The target is a nucleotidyltransferase domain-containing protein from Treponema succinifaciens, and the sequence here may cover just one domain.

Target sequence: MKEKVITKEIQQELEEITKSILSVVSVKEIFLFGSYANGTPSENSDFDIYVVIPDNTMRPLDAMTKINIAVSKNQKRPVDILVGSQSDFKKRSSLPYIEKEVFNKGIKIYA

Starting binder, a 66-residue minibinder: PETLLERVLRQLRRSIARYFYVRQPGADPNPSPDTDLEPYFDPEALAEFEAAYRERAAVVRAALAQ

Modelled complex:
């Protein structure tokens, strides 16, 4: 299923992104969502990444900033980063927010 | 071609705009990547977005000035 759109090259890119994120923030989970997770990417589609961080460690916007700096150094295609705390992610995943799509349809690339 | 600083600032602005956009009642939680989100903010949300972006853009400039 995932193999149709998650090629070896895409998998390697996601591994590099994951390493970059882990180098700058504490992480509970990382999800790939959007077109790659739904099996509908076009050439050069953005990676949509949601990072779940522990509660009370860093404000999500500050984590997003650190991650964007780290990921941008080696990215091979556009990357869109969202961050949420674990408690916010859990709460929002059952409500009509992006976290519901991430929880239900996202591919967990780190846990 | 886009420099590293320009790329980070552009991606950061988009990410922060999306963060504020998806928190609005009735917003599309997964807007198209080509959609300009800032026209959808009311004046108070726009001010919050701009302040948040300005603060973090300064962090980026400082980090990449080395």
């Amino acid at each position: 299923m995932k193999e149709k759109v998650i090629t070896k090259e895409i998998q390697q890119e996601l591994e590099e992104i994951t390493k970059s994120i882990l180098s700058v923030v504490s992480v509970k989970e990382i999800f790939l969502f959007g077109s790659y997770a739904n099996g509908t990417p076009s050439e050069n589609s953005d990676f949509d990444i949601y990072v779940v961080i522990p509660d009370n460690t860093m404000r999500p916007l500050d984590a997003m900033t650190k991650i964007n700096i780290a990921v941008s150094k080696n990215q091979k295609r556009p990357v869109d980063i969202l961050v949420g705390s674990q408690s916010d992610f859990k709460k929002r995943s059952s409500l009509p927010y992006i976290e519901k799509e991430v929880f239900n349809k996202g591919i967990k690339i780190y846990a | 071609p886009e420099t590293l600083l320009e790329r980070v600032l552009r991606q950061l602005r988009r990410s922060i705009a999306r963060y504020f956009y998806v928190r609005q009642p009735g917003a599309d939680p997964n807007p198209s990547p080509d959609t300009d989100l800032e026209p959808y903010f009311d004046p108070e949300a726009l001010a919050e977005f701009e302040a948040a972006y300005r603060e973090r853009a300064a962090v980026v400039r400082a980090a990449l000035a080395q």

The site combines a helical stretch of the target, from P60 to K73, with a strand carrying D80, I81 and L82. Nearby lie the acidic D46, D48 and D88, along with F33, R92, Y97 and I98. The binder meets this surface with two helices and the loop between them. All structures and binding outcomes here are computed, not measured. Each trial mutates the current lead, initially the starting binder, and is compared with it.

## Trial 1

Does V8S+P39A cost us anything in predicted binding?

Result: No, predicted binding improves, and this variant becomes the current lead.

In the binder's first helix, V8 rests against target N68 and I69. Serine instead hydrogen-bonds to target S72, which binder Q11 releases, while binder A63 gains contact with I69. A small hydroxyl plausibly suits this polar spot. Loop position 39 has no lasting target contact either way, but its contribution cannot be excluded.

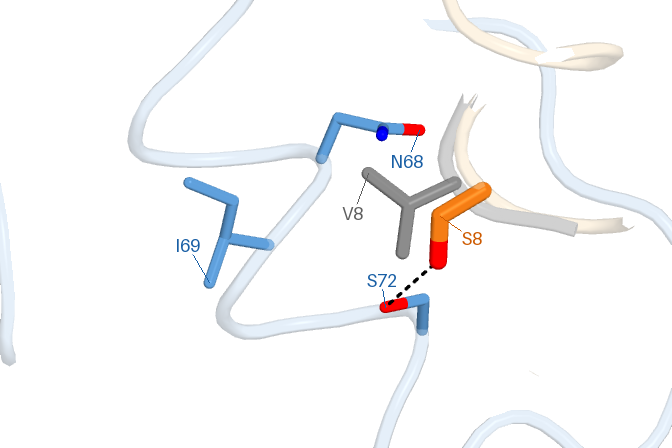
V8S beside target N68, I69 and S72, with the old side chain gray, the new one orange and target residues blue. The close-ups each come from a single predicted structure, whose polar contacts are dashed; a bond that most other predictions lack is treated as absent in the text.

## Trial 2

What's S15N+R56Q likely to do to binding?

Result: Likely very little, so the current lead stays.

In the first helix, N15 keeps serine's hydrogen bond to the target's I81 backbone but loses the one to D80. In the second, R56 forms a salt bridge with target D62, touches L61 and T65, and sits near the like-charged R59. Glutamine substitutes hydrogen bonds to D62 and T65. Binder R14 also gains a salt bridge with target D80, so gains and losses may cancel.

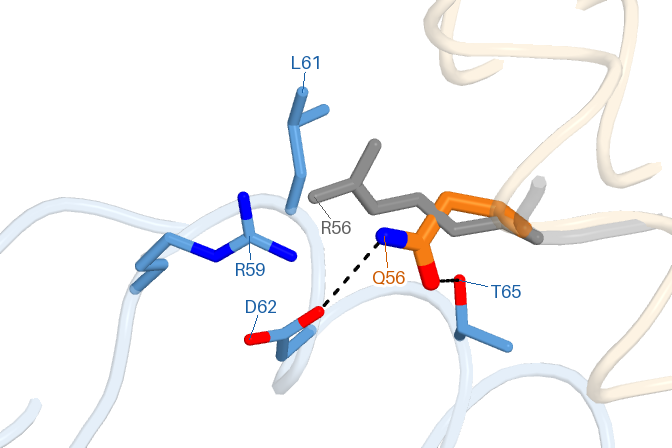
R56Q with target R59, L61, D62 and T65.

## Trial 3

How would you summarise the binding consequence of Y19D+R56H?

Result: Reduced binding is predicted, and both mutations are dropped.

Binder Y19, in the first helix, lies against target P60, L61 and M64. Aspartate only grazes L61 and L82, and binder I16 and F20 lose L61 too. H56 hydrogen-bonds to target T65 but lacks the salt bridge. Replacing a ring with a short, charged group on a hydrophobic patch is a plausible cause.

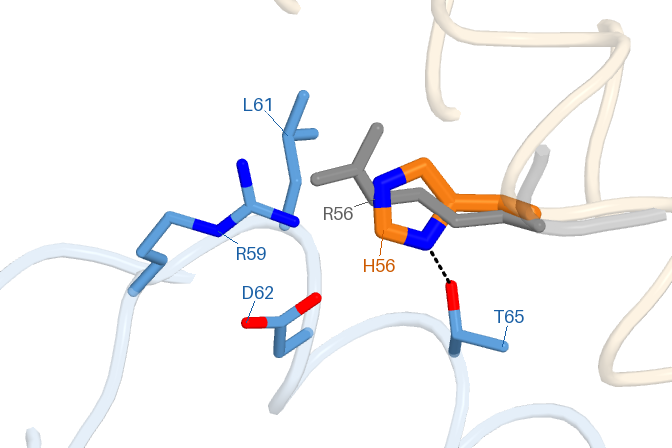
R56H with target R59, L61, D62 and T65.

## Trial 4

Does F20M+P31A cost us any predicted binding?

Result: No, the model shows a gain, and this becomes the current lead.

F20, in the binder's first helix, touches target L61, whereas neither M20 nor loop position 31 holds a steady contact. Elsewhere, binder R23 gains a salt bridge with target D88 and contact with R92, while binder N30 loses its hydrogen bond to E101. The benefit may be indirect, since the mutated residues' own contacts do not explain it.

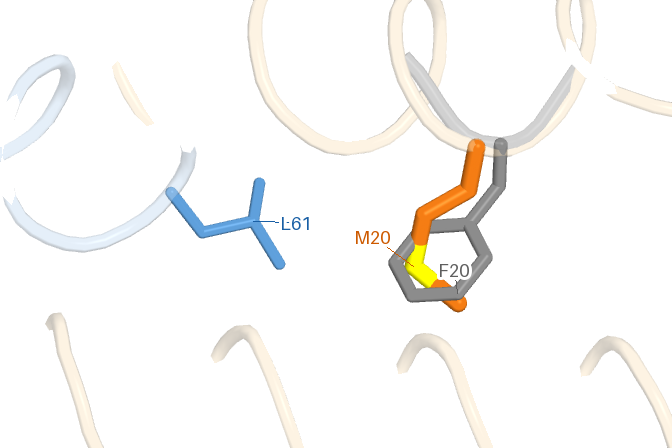
F20M with target L61.

## Trial 5

What's Q11F+R56G likely to do to binding?

Result: Likely diminish it greatly, so neither mutation is kept.

Binder Q11, in the first helix, hydrogen-bonds to target Q75 and the V79 backbone. Phenylalanine leans on Q75 and P78 but cannot make those bonds. G56 gives up the salt bridge and hardly reaches target T65, and glycine also tends to destabilise helices. A new salt bridge from binder E55 to target R59 apparently cannot compensate.

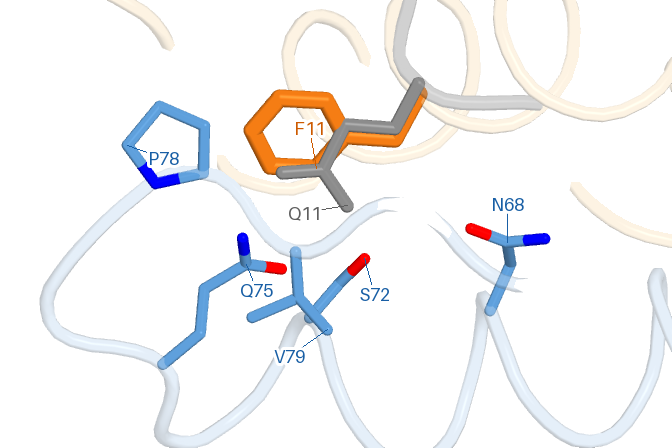
Q11F with target N68, S72, Q75, P78 and V79.

## Trial 6

How would you sum up R14Q+V22I+V60L for binding?

Result: Weaker predicted binding, leaving the current lead in place.

In the first helix, Q14 loses arginine's salt bridge with target D80, while I22 settles against target L82 and I98, improving on valine's marginal contacts. In the second, L60 touches target I69 just as valine does. The lost charge pair may outweigh the added packing, though binder L4 also loses target K73.

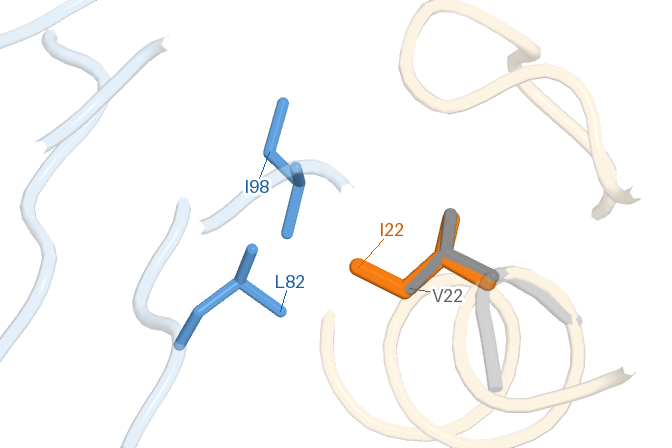
V22I with target L82 and I98.

## Trial 7

Does S15M+V22L+P33S come at a cost in predicted binding?

Result: No, predicted binding rises, and all three mutations enter the current lead.

M15 exchanges serine's hydrogen bonds for packing against target M64, N68 and I81. L22 reaches the hydrophobic target residues L82 and I98. In the loop, S33 hydrogen-bonds to target D46, where proline has no steady partner. Each contact makes chemical sense, but none can claim the gain alone.

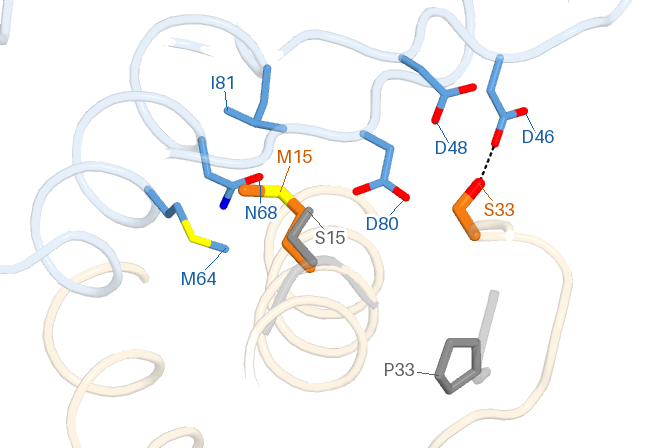
S15M and P33S with target D46, D48, M64, N68, D80 and I81.

## Trial 8

What's L22W+S33H+L64D likely to do to binding?

Result: Likely weaken it, so the current lead stands.

W22 keeps target L82 and I98 and adds F33, but binder R18 loses L82, perhaps crowded by the ring. H33 touches target D46 without serine's hydrogen bond. In the binder's second helix, L64 contacts target I69, and aspartate abandons that hydrophobic partner. Any of these could contribute.

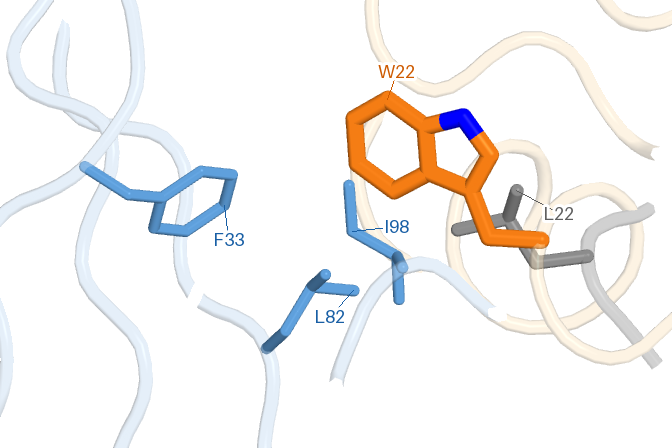
L22W with target F33, L82 and I98.

## Trial 9

How would you summarise the effect of Q11M+R18I on binding?

Result: Predicted binding falls, and the mutations are discarded.

Binder Q11 now hydrogen-bonds to target N68 and Q75, whereas methionine merely brushes its surroundings. R18, in the first helix, forms salt bridges with target D48 and D80 and lies against F33 and L82. Isoleucine still touches D80 and L82 but offers no charge. Both mutations remove polar partners that this surface appears to favor.

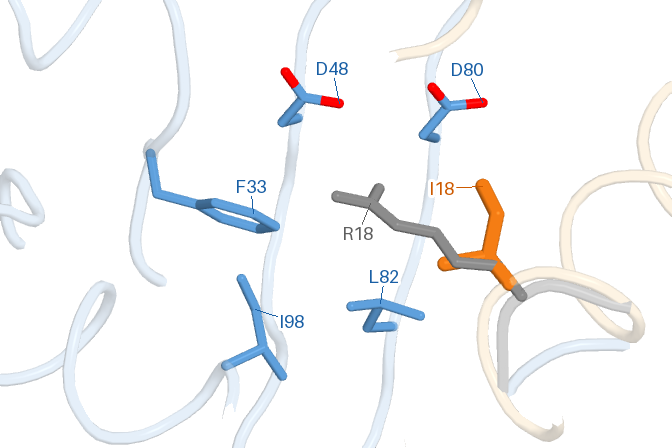
R18I with target F33, D48, D80, L82 and I98.

## Trial 10

Does D34S+R56I+L64E cost us predicted binding?

Result: Yes, the predicted loss is large, and the current lead is unchanged.

Binder loop position 34 has no steady contact before or after. I56 retains target L61 and T65 but loses the D62 salt bridge, and E64 leaves target I69. The first helix also sheds contacts with target T65, N68 and S72, suggesting that the disturbance spreads along the target's helix.

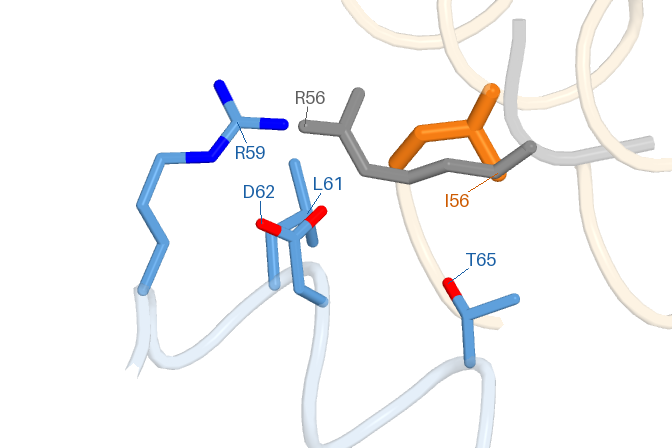
R56I with target R59, L61, D62 and T65.

## Trial 11

What's S8D+R23I+R56K likely to do to binding?

Result: Likely reduce it sharply, so none is carried forward.

The variant cannot be placed reliably on the target, so its contacts are unknown. In the current lead, S8 hydrogen-bonds to target N68 and S72, and R23 and R56 pair with target D88 and D62. Aspartate brings charge to the first spot, isoleucine removes it from the second, and lysine keeps it with different geometry. Which matters most is unresolved.

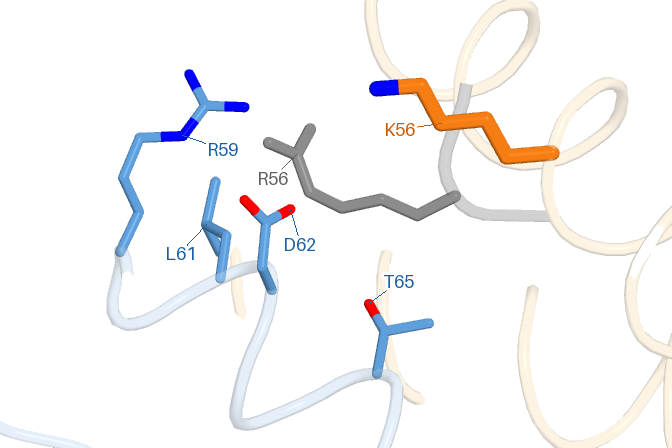
R56K, with the variant laid onto the earlier design's pose, beside target R59, L61, D62 and T65.

## Trial 12

How would you sum up the binding consequence of M15D+S33L?

Result: Predicted binding is about the same, and the current lead is retained.

D15 loses target M64 and N68 and sits near the like-charged D80, but hydrogen-bonds to the I81 backbone. L33 loses the bond to target D46, and binder R18 loses its D80 salt bridge. These contacts do not explain the even outcome, which suggests that neither M15 nor S33 is essential.

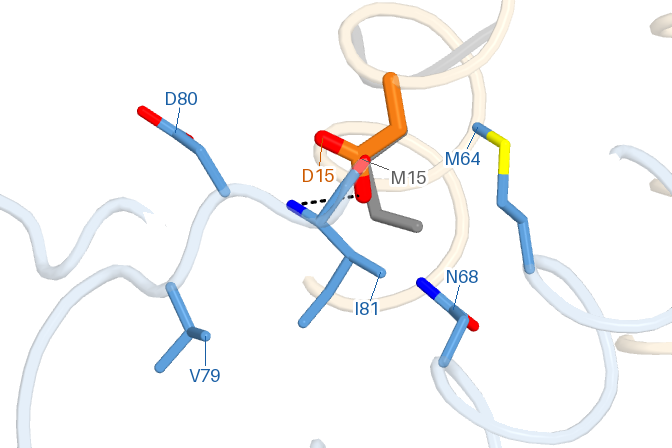
M15D with target M64, N68, V79, D80 and I81.

## Trial 13

Does I16L+Y19L cost us anything in predicted binding?

Result: Yes, a great deal, so both mutations are set aside.

In the first helix, L16 keeps target L61 and adds M64. L19 keeps both of those, but trades tyrosine's contact with target P60 for L82. Binder L12 and R56 lose target T65, and R23 loses its D88 salt bridge. Both replacements are hydrophobic, so shape seems to matter here as well.

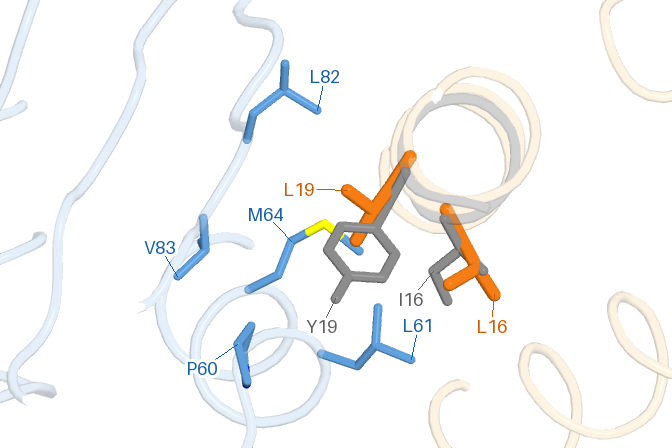
Y19L and I16L with target P60, L61, M64, L82 and V83.

## Trial 14

What's R23Q+A52G+A63V likely to do to binding?

Result: Likely lower it, and the current lead stays.

Q23 hydrogen-bonds to target R92, removing a like-charge pairing but also the salt bridge with D88. In the second helix, G52 loses alanine's faint contact with target L61, while V63 keeps target I69. The missing salt bridge or a helix loosened by glycine could account for the decline.

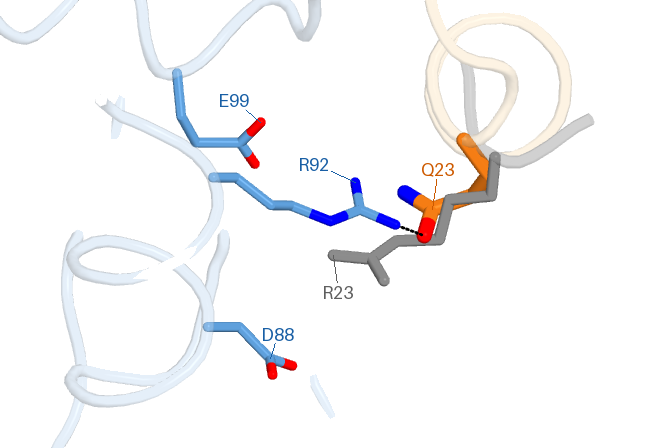
R23Q with target D88, R92 and E99.

## Trial 15

How would you summarise L22M+R56Q+A63V for binding?

Result: Reduced binding is predicted, so the variant is not kept.

M22 holds target I98 and makes a backbone hydrogen bond to R92, but loses L82. Binder M15 also loses target M64. Q56 again hydrogen-bonds to target D62 and T65, and V63 stays on I69. Since R56Q appears in the neutral trial 2, suspicion leans toward the other mutations, without settling the matter.

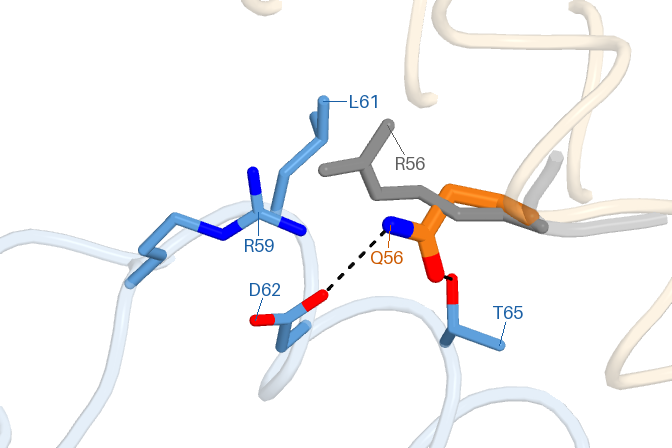
R56Q with target R59, L61, D62 and T65.

## Trial 16

Does R18N+R56A cost us any predicted binding?

Result: Yes, predicted binding is weaker, and neither mutation is kept.

N18 only skims target D80 and L82, and A56 retains just T65. The salt bridges to target D48, D80 and D62 disappear, while binder L12 and L22 lose T65 and L82. Short, neutral side chains probably lack both the reach and the charge for these acidic patches.

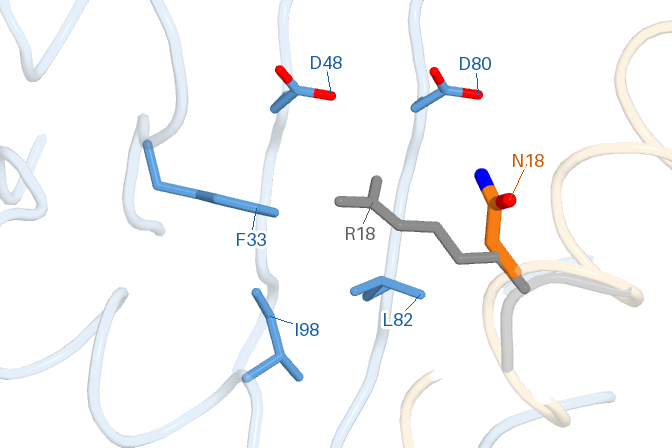
R18N with target F33, D48, D80, L82 and I98.

## What this target wants

The best design overall comes from trial 7 and carries V8S+S15M+F20M+V22L+P31A+P33S+P39A. It is predicted to bind far better than the starting binder, with a confidently modelled interface.

Final sequence: PETLLERSLRQLRRMIARYMYLRQPGADPNASSDTDLEAYFDPEALAEFEAAYRERAAVVRAALAQ

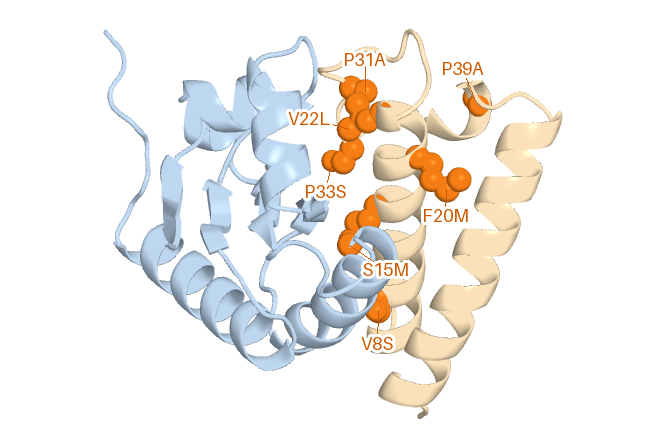
The whole final complex, with the target pale blue, the binder pale orange and side chains that differ from the start shown as orange spheres.

Every trial changes several residues, so preferences at single positions are inferences. The predictions favor a first helix that matches both the polar and the hydrophobic parts of the site. Binder S8 and Q11 supply hydrogen bonds to target N68, S72 and Q75. Binder I16 and Y19 cover the patch around target L61, and L22 covers L82 and I98. In the second helix, binder V60, A63 and L64 offer nonpolar side chains to target I69.

Around these, the predictions favor arginines facing acids: binder R18 with target D48 and D80, R23 with D88, and R56 with D62, although glutamine at 56 is tolerated in one combination. Binder positions 15 and 33 appear more forgiving.

The changes to avoid are those that accompany predicted losses: removing the arginine at binder position 14, 18 or 23, making 11 hydrophobic, replacing the ring at 19, placing an acid at 64, or putting glycine into the second helix.